# A helical minibinder against an Acinetobacter DUF4116 protein

The target is a DUF4116 domain-containing protein from Acinetobacter faecalis, possibly just one domain of it.

Target sequence: MNSSVYERISYADSLYNIKKDGLFLKFISNQDEEICFEAIKNNPRALKYAQYQNEEMCLLAVSNCGDLLKYVHERTELICLKALKNEGLAIRYIEAPTLEMCMAAVQQNGFALKYIRQQTEQLCKLAVKNNPYAIRYVQDKTEEICLIAVKNDGKTEPYRVCRRVNILRDYPDGLCCTKI

Starting binder: SESTEGLSPPERERAEARGHNRVRIPIGQEYLQQAAEMEQAGEPASADEQRDLRHWRKSLAEAQQHNRETEAIDQ

Structure prediction before any mutation:
Amino acid sequence: MNSSVYERISYADSLYNIKKDGLFLKFISNQDEEICFEAIKNNPRALKYAQYQNEEMCLLAVSNCGDLLKYVHERTELICLKALKNEGLAIRYIEAPTLEMCMAAVQQNGFALKYIRQQTEQLCKLAVKNNPYAIRYVQDKTEEICLIAVKNDGKTEPYRVCRRVNILRDYPDGLCCTKI
Amino acid sequence: SESTEGLSPPERERAEARGHNRVRIPIGQEYLQQAAEMEQAGEPASADEQRDLRHWRKSLAEAQQHNRETEAIDQ
């Protein structure tokens, strides 16, 4: 850390350099809310270096890039939902997501199911309907969920996944499309 | 800080920008030097760190170019 240089940075120099390049926030030790907000307005990734965060700053950052949720100090429900609508995989940064958060995540990206520990049948169906390949992340592969995943083609990855876990193993003829 | 008294508005803006860049340039140079020393010591940069390094190389070059160009104009 270059503490001797930053100790001579005036507020005016800090503000000017932040407005030119928000990532300059990395080098400012005596931040205030104005400096943090200006940095994040210039570059949402400056959230990584912000000592002060408020709801407006966080919403601005995660609406631009949901993955920035990892740098949010207090992940409120509103901030989490905004982030998940931009990037469903950001749910991996939420320790105890609500059902609404999980649903928003899988609606944005069915593969978000990978990061959801307590899977409900509703979530699994939604995830697989969003992307049939999400079946590989379903913990409890029921016949109904597998059928949603493989509706029209016995050759796809979802069918092979369901077949490997023996859910629909011996459907020899007739409605073979129900085999997984 | 440098005096800008008696300068036209465009000359003042350029002079103030040069002053701010003179603060930013040595900080960026030291950061890039520290990153180079860590790479030489066998501590490879993560993907996030490499993005930051590319950013700062570009930002530093732009600040230096700005000061060279505007000094030539205002002489």

The 75-residue binder sits on the target with two helices. The first runs along target Ile9, Asp13, Tyr16, Asn17, Phe24 and Phe27. The second covers target Asp21 and Leu23 and reaches Arg45, Lys48 and Tyr49. All structures and binding outcomes here are computed, not measured. Each design modifies the incumbent, the best so far, and substitutions always refer to the binder.

## Around the target's Leu23 and Phe27

Y31T, in the first helix, is predicted to disfavor binding. Tyr31 lies against target Lys26 and Phe27, which threonine is probably too short to reach, though the variant has no reliable placement to inspect.

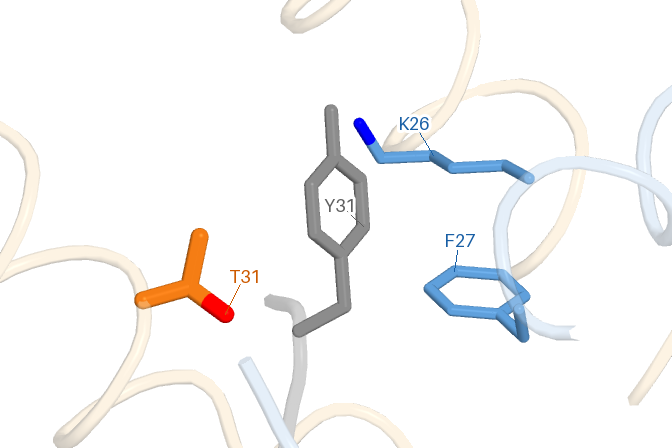
Y31T overlaid on the earlier pose by target Lys26 and Phe27, with the old side chain gray, the new orange and target residues blue. The close-ups each come from a single predicted structure, whose polar contacts are dashed; the description keeps to bonds found in a majority of the models.

H55Y, in the second helix, makes for an essentially unchanged binder in the prediction. Tyrosine still rests on target Asp21 and Leu23 but loses histidine's hydrogen bond to Asp21. Binder Arg24 gains a salt bridge to that aspartate, perhaps compensating.

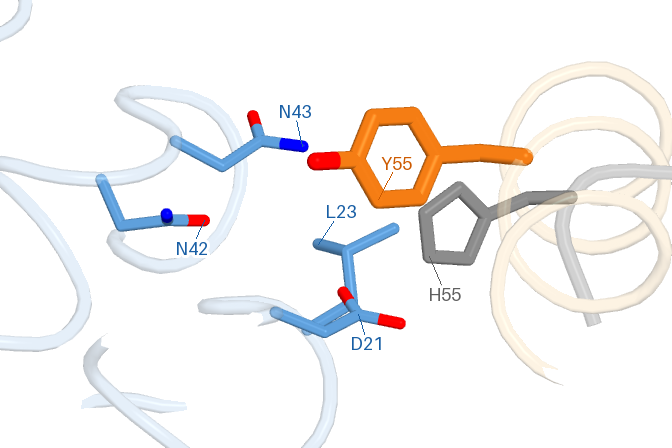
H55Y beside target Asp21 and Leu23.

Following V23I/E30R/D48A, the binder is expected to hold about as tightly as the incumbent. Ile23 keeps target Ile9 but loses Asp13. Arg30 gives up the hydrogen bond to target Asn2 and only grazes Ser4, while Ala48 drops marginal contacts with target Lys48 and Tyr71.

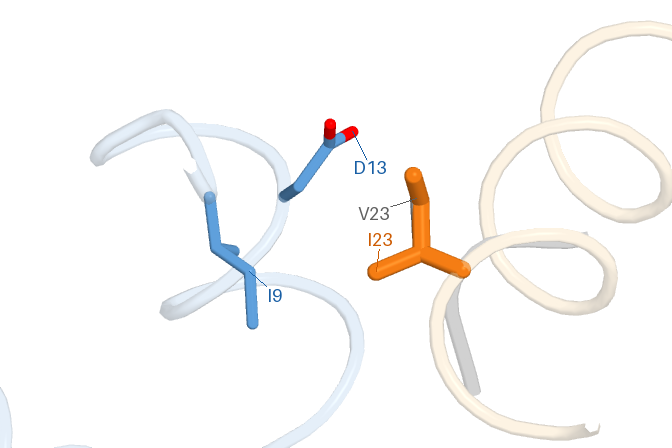
V23I beside target Ile9 and Asp13.

Y31F has a neutral influence on predicted binding. Phenylalanine covers target Lys26 and Phe27 as tyrosine does, so the ring appears to matter more than the hydroxyl.

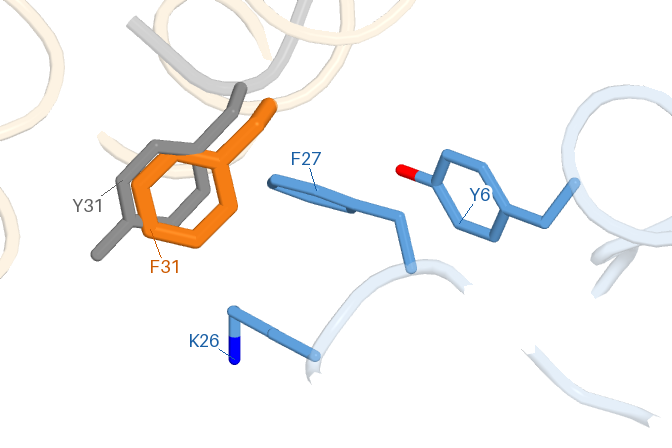
Y31F against target Lys26 and Phe27.

W56F, in the second helix, makes for a far better predicted binder and becomes the incumbent. Tryptophan touches target Leu23, Phe24 and Phe27; phenylalanine trades Phe24 for Lys26. Binder Asp52 also gains a salt bridge to target Arg45, suggesting that the smaller ring lets the helix seat better.

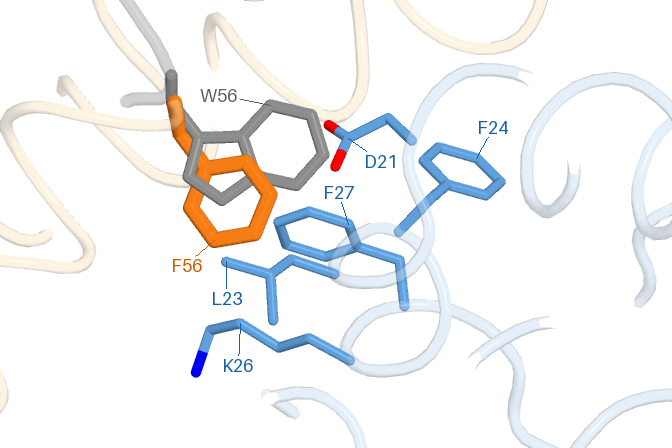
W56F among target Leu23, Phe24, Lys26 and Phe27.

## The polar flanks and the first helix

Following H20L, the binder is expected to hold less tightly. Leucine keeps histidine's packing against target Asp13 and Tyr16 but cannot hydrogen-bond to Asp13, a plausible cost. Binder Val23 also loses target Asp13, and binder Asp52 loses target Arg45.

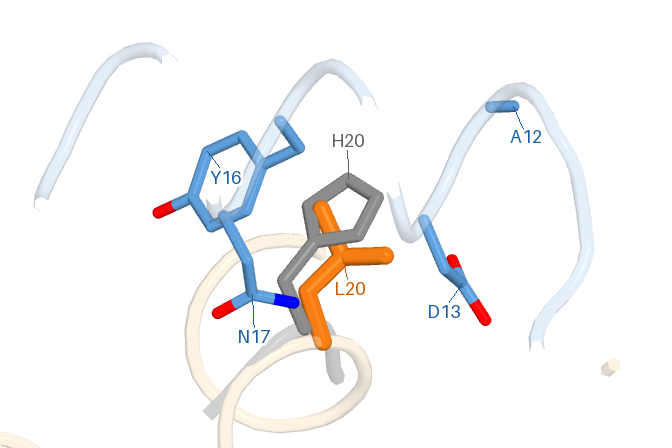
H20L beside target Asp13 and Tyr16.

D52N strongly disfavors predicted binding. Asparagine retains the hydrogen bond to target Tyr49 but forfeits the salt bridges to Arg45 and Lys48, and binder Phe56 slips off target Lys26. With the shape nearly unchanged, charge is the likely cause.

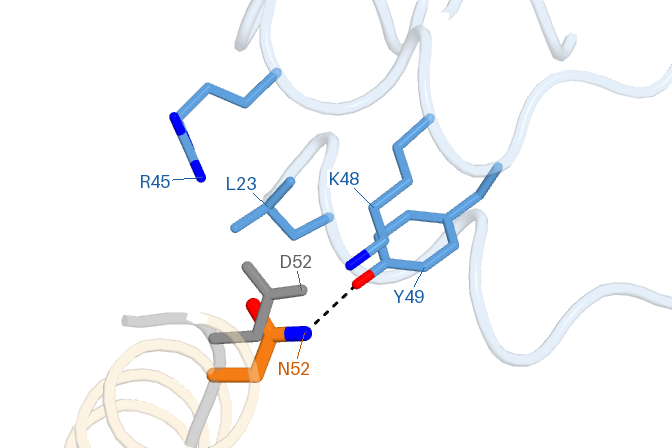
D52N facing target Arg45, Lys48 and Tyr49.

A17V makes for a far worse binder in the model, with no dependable docking. Ala17 only brushes target Tyr16, so the contacts explain little. A beta-branched residue might crowd the site or weaken the helix.

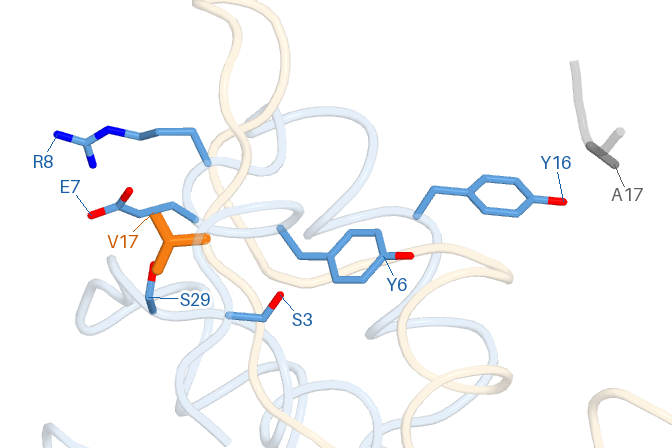
A17V overlaid on the earlier pose, with target Tyr16 among the residues drawn.

Following R51F, the binder is predicted to hold far less tightly and has no trustworthy pose. Arg51 lies against target Arg45 despite their like charges. Removing that apparent repulsion looks attractive, but arginines can stack, and phenylalanine may be a poor replacement in such polar surroundings.

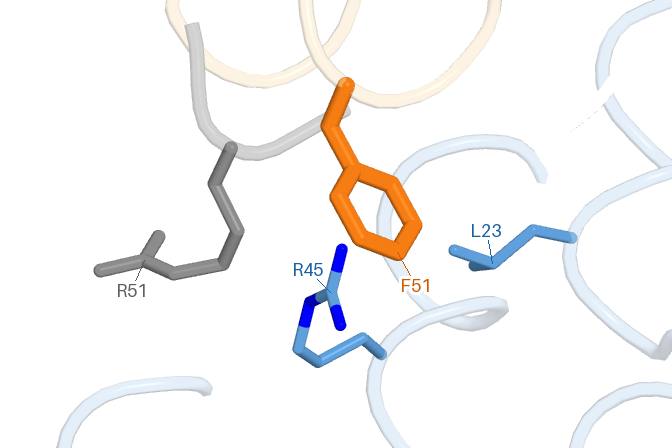
R51F overlaid on the earlier pose near target Leu23 and Arg45.

I27V strongly disfavors computed binding, leaving the placement uncertain. Ile27 nestles among target Ile9, Phe24 and Phe27. Valine is only one carbon smaller, which suggests that this hydrophobic patch needs close filling.

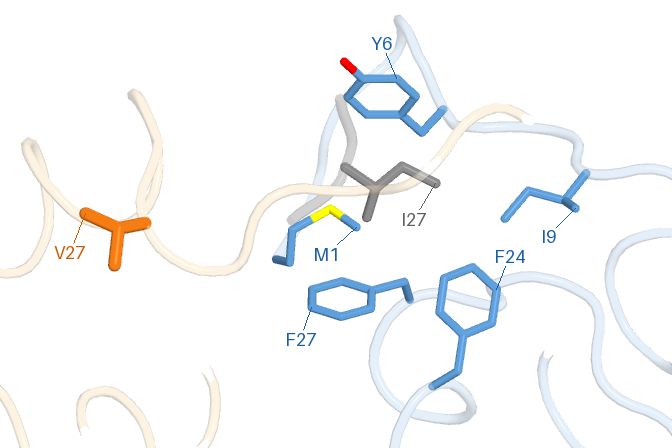
I27V overlaid on the earlier pose among target Ile9, Phe24 and Phe27.

## Across both helices

E30W/D48Y/F56M makes for a worse predicted binder. Position 30 moves from target Tyr6 to Met1, and Met56 keeps target Leu23 and Phe27 but loses Lys26. In the incumbent, Asp48 forms a salt bridge with target Lys48 and a hydrogen bond with Tyr71; tyrosine makes neither. The first helix gains some packing, and no single substitution can be blamed.

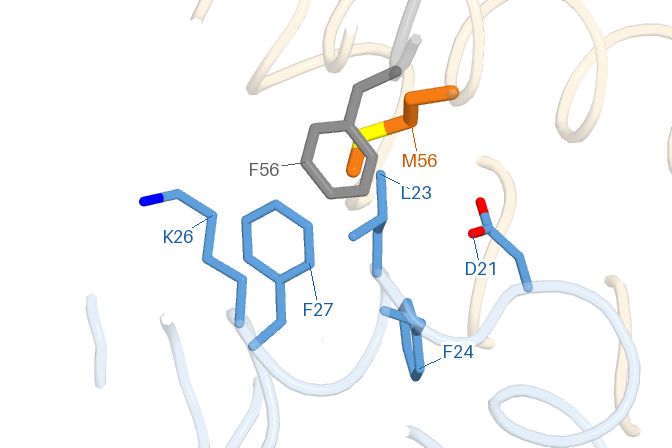
F56M among target Leu23, Lys26 and Phe27.

Following A17K/R24M/D52L, the binder is expected to hold far less tightly, and no convincing complex emerges. Lys17 adds bulk near target Tyr16, Met24 cannot keep arginine's salt bridge to target Asp21, and Leu52 removes the charge facing target Arg45 and Lys48. That last change echoes D52N, but is not isolated here.

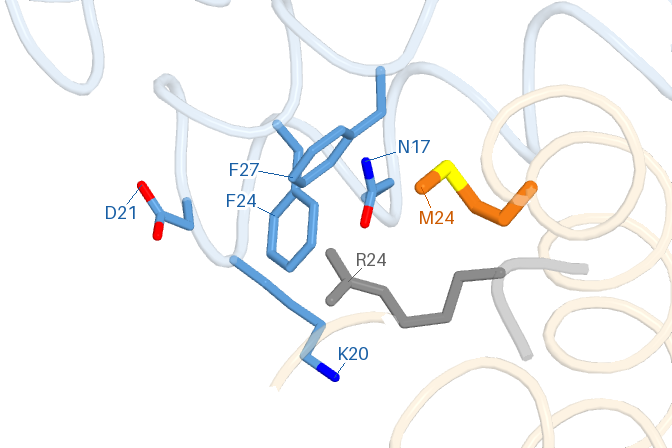
R24M near target Asn17, Asp21 and Phe24.

D48E/E49W/H55V strongly disfavors predicted binding. Glu48 keeps target Lys48 and Tyr71 and adds a salt bridge to Lys70, while Trp49 finds no lasting partner. Val55 keeps target Leu23 but loses Asp21, and binder Asp52 loses target Arg45. These losses may outweigh the new ion pair.

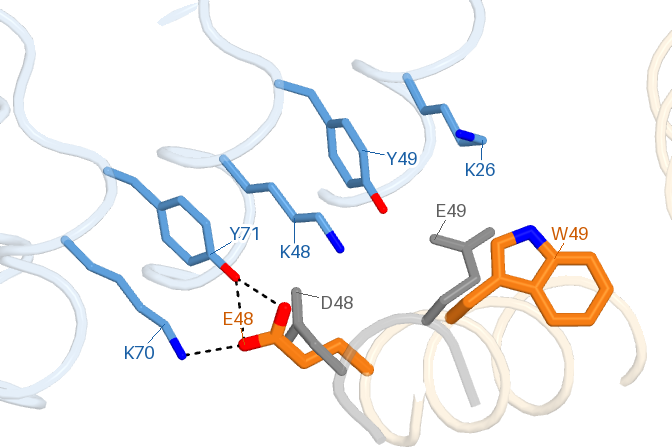
D48E and E49W near target Lys48, Tyr49, Lys70 and Tyr71.

R24F/Y31M/A63Y makes for a far worse binder in the prediction. Binder Phe24 adds packing on target Ile9, and Tyr63 reaches target Lys20 and Phe24. However, arginine's salt bridge to target Asp21 disappears, and Met31 loses target Lys26. The added aromatic surface does not appear to compensate.

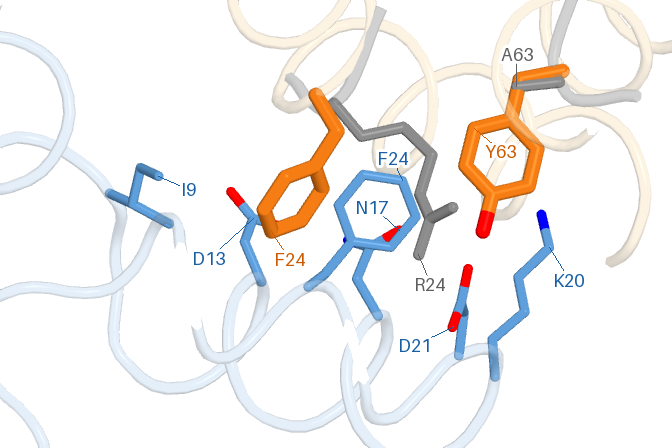
R24F and A63Y near target Ile9, Lys20, Asp21 and Phe24.

Following E11Q/G28L/I73A, the binder is expected to hold more tightly, and all three substitutions are carried forward. Positions 11 and 73 make no persistent target contact before or after. Leu28 lies against target Phe24 and Phe27, which glycine does not engage, and binder Asp48 gains a salt bridge to target Arg45. Leucine's packing and helix preference offer a reasonable explanation, but it is never tested alone.

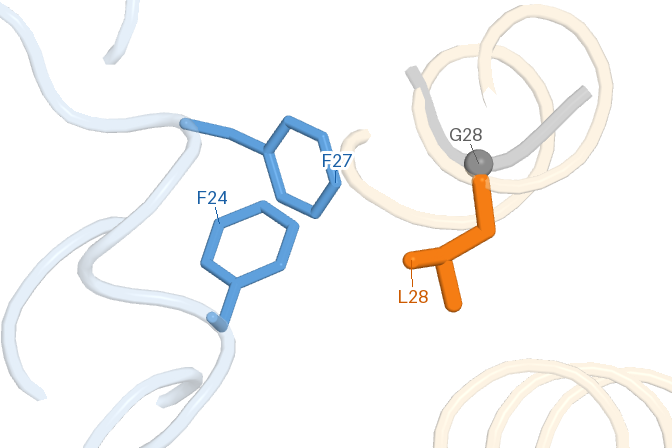
G28L against target Phe24 and Phe27.

## From the target's Arg45 to Ile9

D52N, repeated on this incumbent, disfavors predicted binding, though less severely than before. Again the hydrogen bond to target Tyr49 survives and the salt bridges to Arg45 and Lys48 vanish. Binder Asp48 also loses its hydrogen bond to target Tyr71.

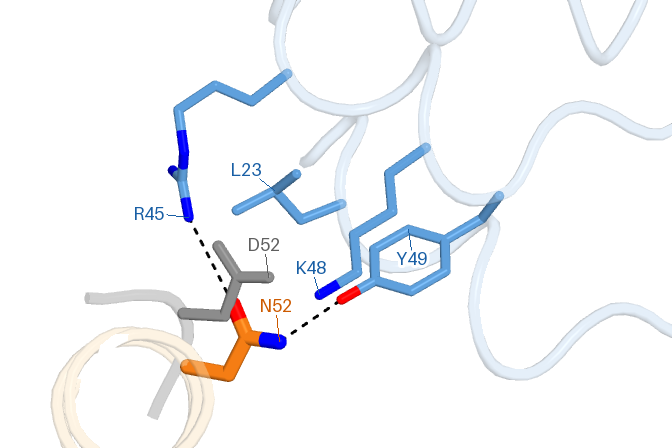
D52N beside target Arg45, Lys48 and Tyr49.

H55Q makes for a better predicted binder and becomes the incumbent. Glutamine keeps target Leu23 while giving up Asp21, so histidine's hydrogen bond seems dispensable. Binder Asp52 now touches target Leu23, and binder Ala17 and His20 settle against target Tyr16 and Ala12, respectively. The benefit may come from a better overall fit.

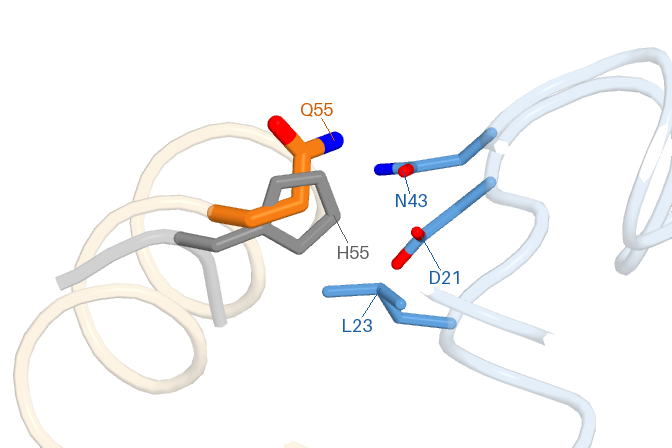
H55Q beside target Asp21 and Leu23.

Following V23I, the binder is expected to hold about as tightly as the incumbent, which stays in place. Both side chains rest on target Ile9 and Asp13, and the extra carbon finds no new partner.

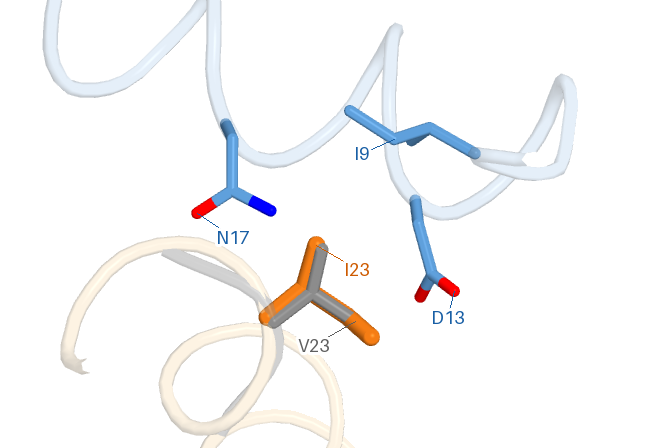
V23I against target Ile9 and Asp13.

## The assembled interface

The best design carries E11Q/G28L/H55Q/W56F/I73A. It is predicted to bind far better than the start, with a confidently modelled interface.

Final binder: SESTEGLSPPQRERAEARGHNRVRIPILQEYLQQAAEMEQAGEPASADEQRDLRQFRKSLAEAQQHNRETEAADQ

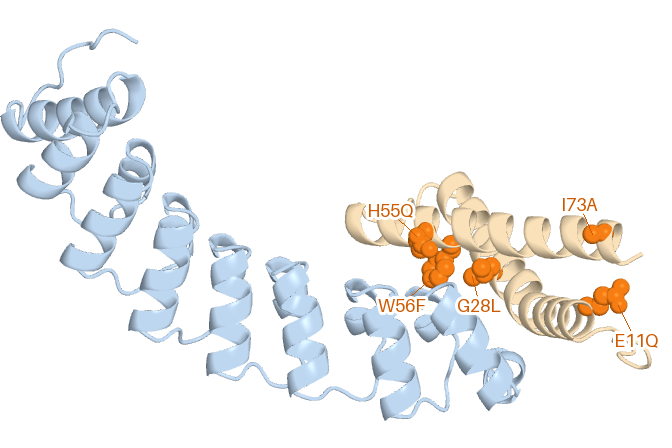
The final complex, with the target pale blue, the binder pale orange and side chains that differ from the start as orange spheres.

The predictions favor a closely fitted hydrophobic center over target Ile9, Leu23, Phe24 and Phe27. On the binder, that means isoleucine at 27, tyrosine or phenylalanine at 31, phenylalanine rather than tryptophan at 56, and probably leucine at 28. Position 23 accepts valine or isoleucine.

Around that center, they favor binder Asp52 facing target Arg45 and Lys48, His20 hydrogen-bonding to target Asp13, and Gln55 against target Leu23. Binder Ala17 and Arg51 are best retained. Binder Arg24 and Asp48 also look useful, though neither is changed alone.

The changes to avoid, by these predictions, are shortening the side chain at 27 or 31, neutralizing 52, putting valine at 17, and replacing His20 or Arg51 with a hydrophobic residue.